Nanobody variants against a DUF1659 domain-containing protein from Bacillaceae

A tyrosine on one strand of this Bacillaceae DUF1659 protein sits amid the nanobody's contacts, within reach of all three CDR loops. Around it lie hydrophobic side chains, an aspartate and a glutamate. Every structure and binding outcome here is a prediction, with no measurement behind it.

Target: MAVAEKVNSRLSLVLDDGNDLMTGKALYKTKSFNNVKPEATSDQLYVIATAVAGLQERPLYNVERQDEYDITQE

Starting nanobody: QVQLQESGGGLVQAGGSLRLSCAASGSISSFYLTGWYRQAPGKEREQVAGIYRFGNITYADSVKGRFTISRDNDTVYLQMNSLKPEDTAVYYCAADAPPPRRRYERDTYWGQGTQVTVSS

The two are predicted to dock like this:
């Protein structure tokens, strides 16, 4: 039976950078933290994201987690 | 779909106060940015105050110190103190929610508006 094993995570803070003067579209700056332990919880990531965002001038728009999995035979 | 319903507008004398409320269908905390905009006759709509999902708050310079935005799970509020005639406008509640496939795109939903009139 094939199983998926989470082996890595990335935390990304999406910061609001206002709007493009020409197009009016929203602009963002993204700050990412690679190699997050796979077992990190959403609560732990939220605490870190909000703490880091508090040191930024741009408002925190979204917090994202990307997970990487190995697919293996059990 | 997101539905937003404003209330609390009305007529008030200069120096007075009003509190606007915006009820949302669903949890306010799921929106990326929720806030208040206003539009006076013949003018472009402008942001008055915003509160981001994670707690950051922004105000237009013209209302700083007089207006306070806040929220609970279902409702966003705008406390407006020391009102001036130039605050007269239709006030709109707005919320950014993700479209189904694009988490960063601003898909802004608008209420129908509530009139605030400040007499001199």
């Amino acid at each position: 039976m094939a199983v998926a094993e989470k082996v890595n995570s990335r935390l990304s803070l999406v910061l609001d950078d206002g709007n493009d003067l020409m197009t009016g579209k929203a602009l963002y700056k993204t700050k990412s933290f690679n190699n997050v332990k796979p077992e990190a919880t959403s609560d732990q990531l939220y605490v870190i994201a909000t703490a880091v965002a508090g040191l930024q001038e741009r408002p925190l728009y979204n917090v994202e987690r990307q997970d990487e999995y190995d697919i293996t035979q059990e | 779909q997101v539905q937003l319903q404003e209330s609390g507008g009305g007529l008030v004398q200069a120096g007075g106060s009003l509190r606007l409320s915006c009820a949302a269908s669903g949890s306010i905390s799921s929106f990326y940015l929720t806030g208040w905009y206003r539009q006076a006759p013949g003018k472009e709509r402008e942001q008055v105050a915003g509160i981001y999902r994670f707690g950051n708050i922004t105000y237009a310079d013209s209302v700083k110190g007089r207006f306070t935005i806040s929220r609970d799970n279902d409702t966003v509020y705008l406390q407006m103190n020391s009102l001036k005639p130039e605050d007269t406008a239709v006030y709109y509640c707005a919320a950014d929610a993700p479209p189904p496939r694009r988490r960063y795109e601003r898909d802004t939903y608008w209420g129908q508006g509530t009139q605030v009139t400040v007499s001199s």

Numbering is sequential along each chain, not by an antibody scheme. All mutations are in the binder.

1. Arg53Gln + Tyr104Asp. In CDR2, Arg53 hydrogen-bonds to target Asn62; in CDR3, Tyr104 lies against target Val14, Tyr28 and Glu64, hydrogen-bonding to the last two. The variant is classified as affinity-reducing in the prediction. It has no reliable pose. An aspartate near Glu64 may be repelled, though either mutation could be responsible.

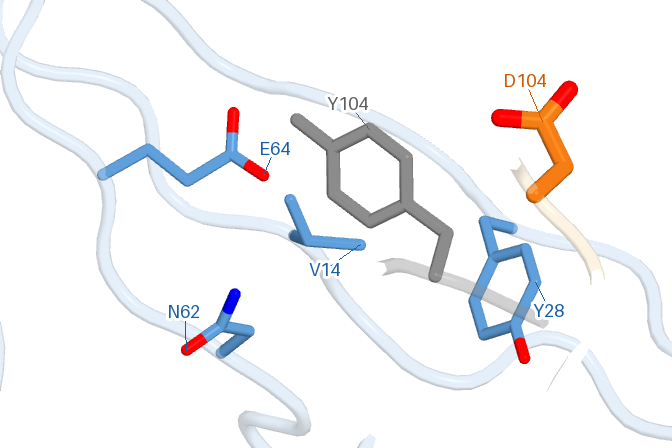
Tyr104Asp overlaid on the earlier pose near target Val14, Tyr28 and Glu64, with the old side chain gray, the new orange and target residues blue. The close-ups each come from a single predicted structure, whose polar contacts are dashed; a bond that most other predictions lack is treated as absent in the text.

2. Tyr52Phe + Phe54Leu. In CDR2, Tyr52 hydrogen-bonds to target Asp16 and touches Pro59 and Tyr61, while Phe54 covers target Tyr46 and Leu60 through Val63. From what the model says, the pair likely diminishes binding. The binder cannot be placed with confidence. Losing a hydroxyl at 52 or a ring at 54 could each matter.

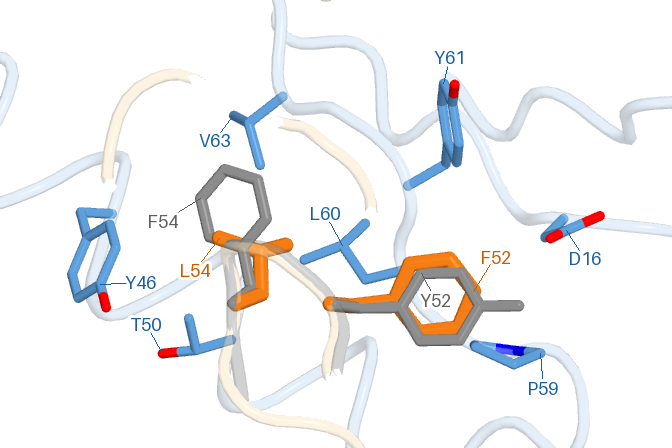
Tyr52Phe + Phe54Leu overlaid on the earlier pose, near target Asp16, Tyr46, Leu60 and Tyr61.

3. Tyr32Asp + Tyr104Phe + Arg106His. CDR1's Tyr32 rests against target Tyr61 and Asn62, and Tyr104 hydrogen-bonds to target Glu64. CDR3's Arg106 forms a salt bridge with target Asp16 and contacts Ala26, Tyr28 and Tyr61. Between this variant and the best design so far, the better predicted binder is the latter. The pose is uncertain; added negative charge and a lost arginine plausibly suit this acidic site poorly.

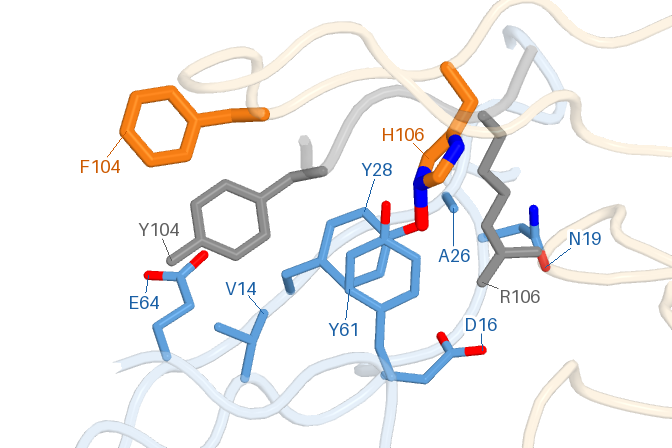
Tyr104Phe + Arg106His near target Asp16, Tyr28, Tyr61 and Glu64.

4. Arg53His + Asn56Met. Arg53 bonds to target Asn62, while CDR2's Asn56 touches target Pro59 and hydrogen-bonds to the Leu60 backbone. The computed binding call is a loss. No dependable pose emerges. Methionine cannot replace the amide's hydrogen bond, and histidine has less reach than arginine.

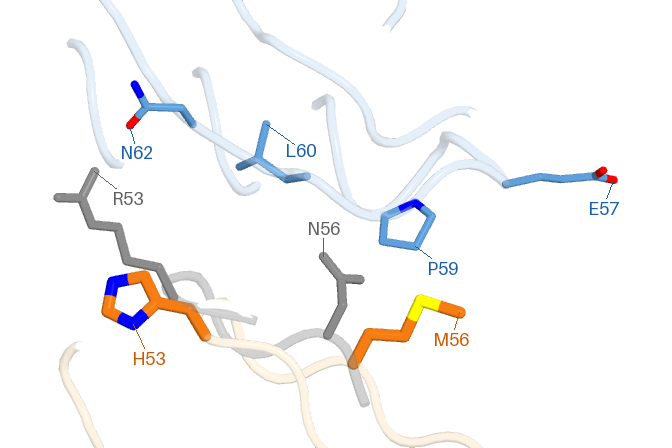
Arg53His + Asn56Met near target Pro59, Leu60 and Asn62.

5. Phe31Ile. This CDR1 phenylalanine has no lasting contact with the target. The modelled interaction gains strength over the best design so far, and the mutation is kept. Ile31 makes no steady contact either, but Tyr32 leaves target Asn62 and takes over Asp16 from Tyr52, and the backbone of CDR3's Arg103 bonds to target Tyr61. The effect looks indirect, perhaps through loop shape.

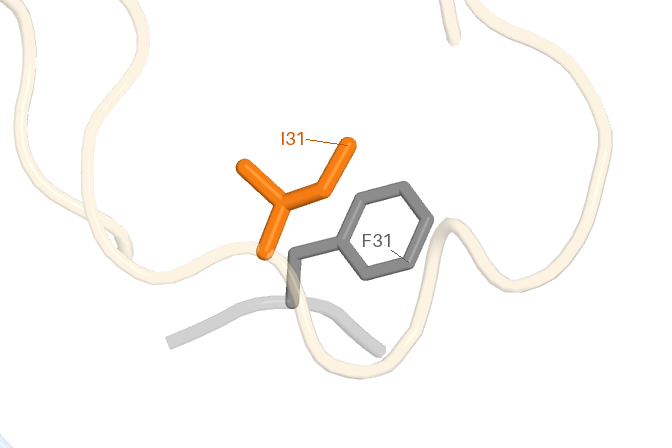
Phe31Ile, with no target residue close enough to draw.

6. Tyr52Arg + Arg53His + Arg106Pro. Tyr52 now touches target Pro59, Arg53 bonds to target Asn62, and Arg106 pairs with target Asp16 and contacts Tyr28 and Tyr61. The predicted classification is strongly affinity-reducing. The model finds no convincing placement. Proline cannot form the salt bridge and may distort CDR3, but the mutations are not separated.

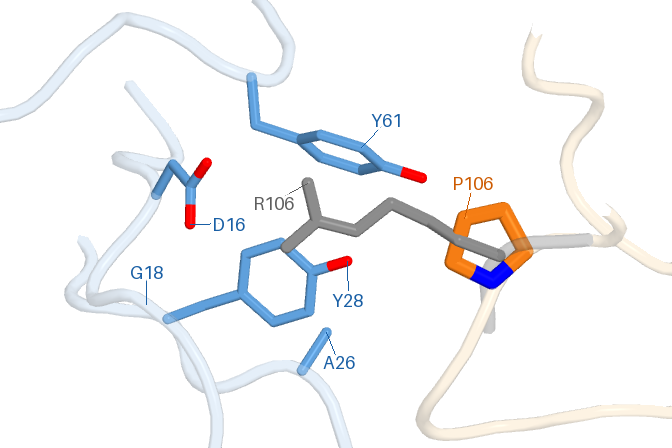
Arg106Pro overlaid on the earlier pose, near target Asp16, Tyr28 and Tyr61.

7. Tyr32Arg + Thr58Ile. Tyr32 bonds to target Asp16 and leans on Tyr61; CDR2's Thr58 has no steady contact. According to the model, the pair likely enhances binding, and both mutations carry forward. Arg32 lies along target Tyr61 and Asn62, while Ile58 stays clear. Tyr52 regains target Asp16 and Tyr61, although CDR3 gives up contacts with Tyr61 and a bond to Tyr28. Arginine may suit position 32 by lining the target's ring while leaving Asp16 to Tyr52.

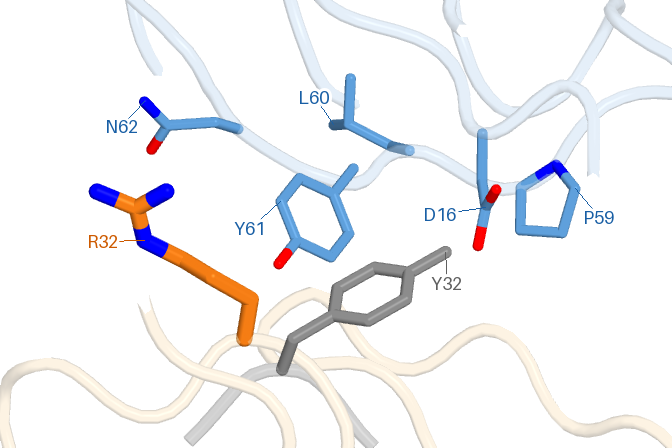
Tyr32Arg near target Asp16, Tyr61 and Asn62.

8. Arg106Ser. Arg106 holds the salt bridge to target Asp16 and lies against Ala26 and Tyr61. Of the two designs, the best so far is predicted to be much the better binder. The variant's pose is unresolved. This single mutation isolates the arginine, whose charge and length are probably both useful.

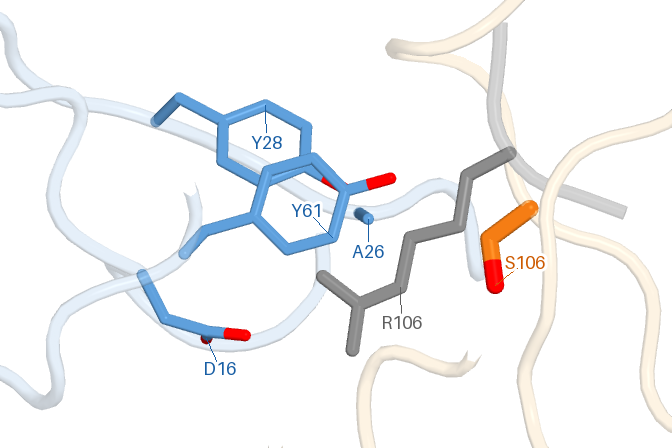
Arg106Ser near target Asp16, Ala26, Tyr28 and Tyr61.

9. Leu33Pro + Arg53Gln + Arg103Pro. CDR1's Leu33 has no steady contact, Arg53 bonds to target Asn62, and Arg103 forms a salt bridge with target Glu64. The predicted binding call is a large loss. No trustworthy complex forms. Two positive charges disappear, and the prolines may also strain their loops.

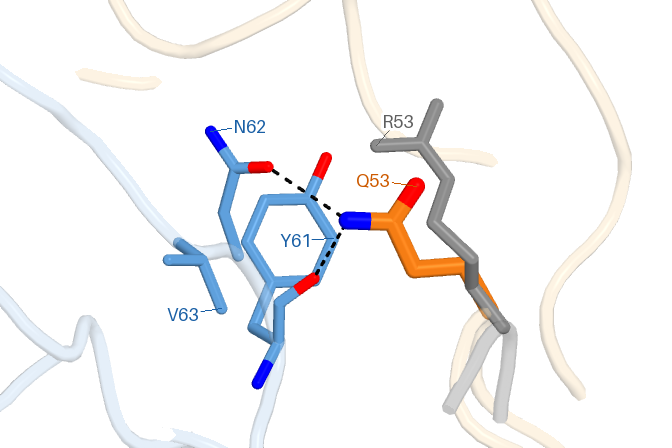
Arg53Gln near target Tyr61, Asn62 and Val63.

10. Tyr52Trp + Ala97Val + Arg106Pro. Tyr52 and Arg106 both engage target Asp16 and Tyr61, and CDR3's Ala97 only grazes that tyrosine. The computed interaction loses a great deal of strength against the best design so far. Its geometry is undetermined. Removing Arg106 might suffice, given variant 8, so little can be inferred about tryptophan or valine.

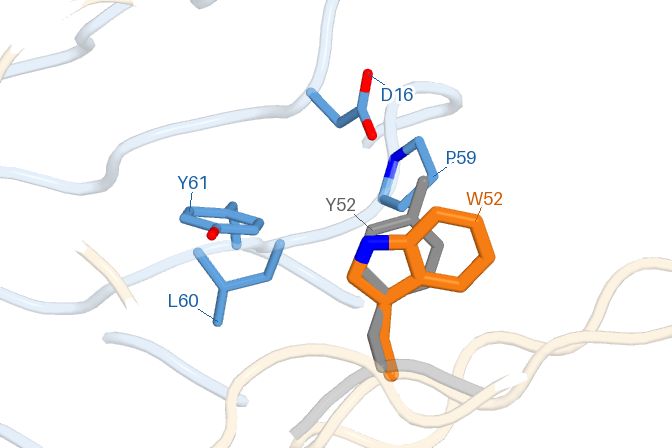
Tyr52Trp near target Asp16, Pro59, Leu60 and Tyr61.

11. Phe54Val + Asn56Trp + Ile58Tyr. Phe54 covers target Tyr46 and Leu60 through Val63, Asn56 bonds to the target's Leu60 backbone, and Ile58 is off the interface. The model classifies the variant as affinity-reducing. Val54 bonds to target Tyr46 through its backbone but loses Val63. Trp56 spreads over target Thr50, Ala53, Gly54, Pro59 and Leu60 without the backbone bond, and Tyr58 makes no steady contact. The added surface apparently fails to repay what is lost.

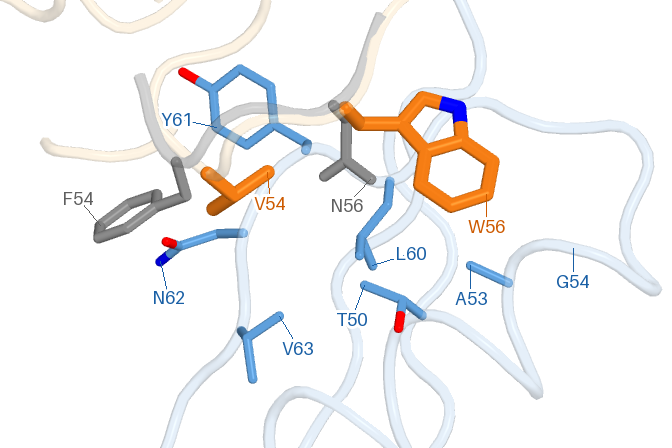
Phe54Val + Asn56Trp, with the old binder overlaid on the new pose, near target Thr50, Ala53, Gly54 and Leu60.

12. Phe54His. The phenyl ring sits against target Tyr46, Leu60, Tyr61, Asn62 and Val63. From the model, this mutation likely diminishes binding. His54 gains a hydrogen bond to target Tyr46 and still touches Leu60 and Val63, but loses Tyr61 and Asn62. This largely hydrophobic patch seems to prefer broad nonpolar contact to a smaller, polar ring.

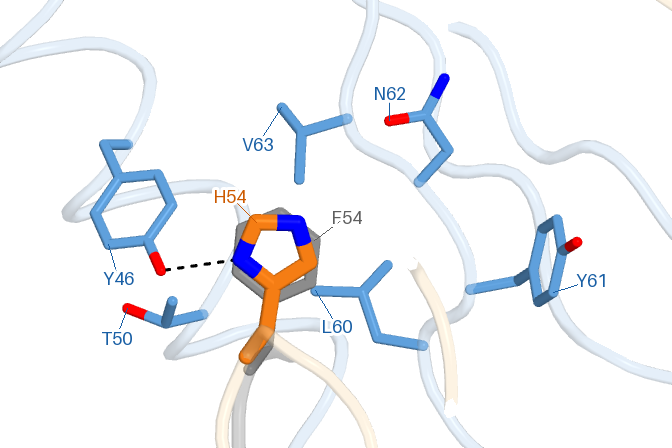
Phe54His near target Tyr46, Leu60, Tyr61 and Val63.

13. Leu33Arg + Tyr52Ile + Phe54Tyr. Leu33 has no steady contact, Tyr52 bonds to target Asp16, and Phe54 fills the patch by target Leu60. The better predicted binder, by a wide margin, is the best design so far. The variant lacks a credible pose. Isoleucine cannot bond to Asp16, and a hydroxyl at 54 or a charge at 33 may add to the cost.

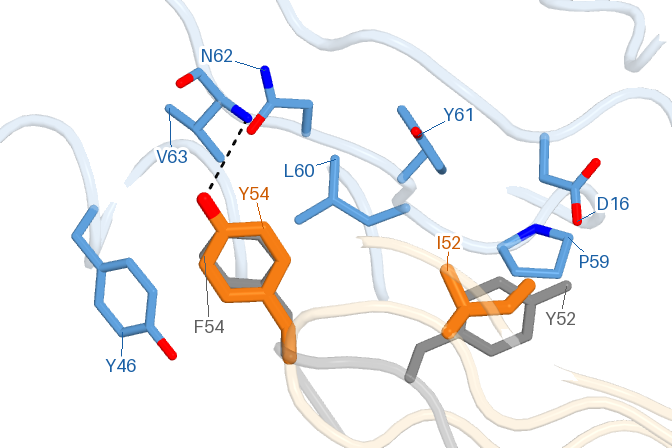
Tyr52Ile + Phe54Tyr near target Asp16, Tyr46, Leu60 and Tyr61.

14. Arg53Ser + Ile58His. Arg53 hydrogen-bonds to target Asn62; Ile58 has no lasting contact. The modelled binding call is a large loss. Neither new residue holds onto the target, although Arg106 picks up contact and a hydrogen bond with target Tyr28. Losing arginine's reach or charge is a plausible cause, but His58 cannot be excluded.

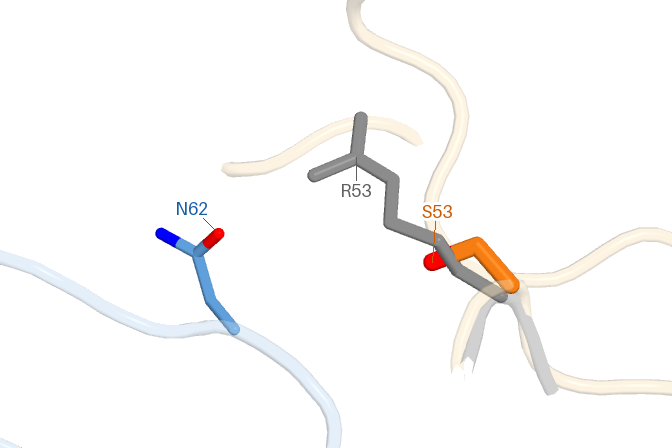
Arg53Ser near target Asn62.

15. Ile28Thr + Arg32Gln. The binder's Ile28, in CDR1, has no steady contact, while Arg32 lies along target Tyr61 and Asn62. The predicted interaction is far weaker than that of the best design so far. Gln32 keeps Tyr61 but loses Asn62, and Thr28 stays off the target. That small change hardly explains so large a drop; lost charge or altered loop shape may contribute.

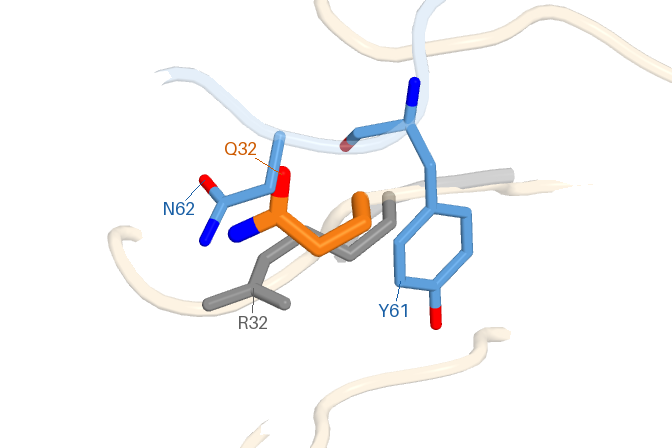
Arg32Gln near target Tyr61 and Asn62.

16. Ser30Arg + Pro99Ser + Tyr104Arg. CDR1's Ser30 and CDR3's Pro99 have no steady contacts, and Tyr104 now only brushes target Tyr28. The predicted classification is affinity-enhancing, and all three mutations are kept. Arg104 lies against target Val14 and Tyr28, hydrogen-bonds to Thr30 and forms a salt bridge with Glu64. Arg106 also bonds to target Tyr28, while Arg30 and Ser99 stay clear. The new charge pair is a likely contributor, though no variant isolates it.

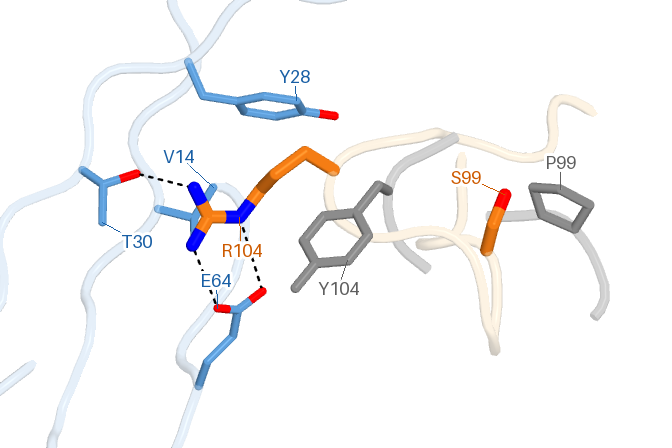
Pro99Ser + Tyr104Arg near target Val14, Tyr28, Thr30 and Glu64.

17. Tyr52Pro. Tyr52 bonds to target Asp16 and rests against Pro59 and Tyr61. By the model's account, the mutation likely diminishes binding sharply. No pose is well supported. Proline removes both ring contact and hydroxyl, and may bend the CDR2 backbone.

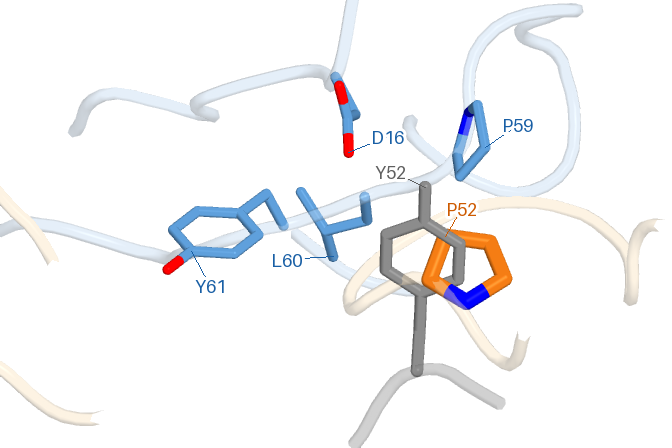
Tyr52Pro overlaid on the earlier pose, near target Asp16, Pro59 and Tyr61.

The best design overall is variant 16, carrying Ser30Arg + Phe31Ile + Tyr32Arg + Thr58Ile + Pro99Ser + Tyr104Arg. It is predicted to bind far better than the start, with a moderately confident interface.

Final nanobody: QVQLQESGGGLVQAGGSLRLSCAASGSISRIRLTGWYRQAPGKEREQVAGIYRFGNIIYADSVKGRFTISRDNDTVYLQMNSLKPEDTAVYYCAADAPSPRRRRERDTYWGQGTQVTVSS

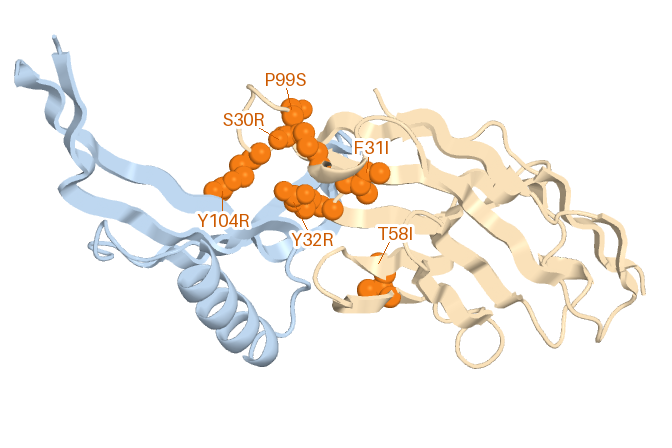
The final complex, with the target pale blue, the binder pale orange and side chains that differ from the start as orange spheres.

The predictions favor long, positive side chains facing this target's carboxylates: Arg106 at target Asp16, and Arg103 and Arg104 at target Glu64. Around target Tyr61, they favor Arg32, which also bonds to Asn62, and Tyr52, which combines ring contact with a bond to Asp16. Position 54 appears to want phenylalanine over the target's Tyr46, Leu60 and Val63, and position 56 a small amide for the Leu60 backbone. Arg53 has no steady contact in the final model, yet every variant replacing it fares worse, always alongside other mutations. The predictions discourage shortening these arginines, adding aspartates, placing prolines at contact positions, and trading the aromatics at 52 and 54 for smaller or more polar side chains.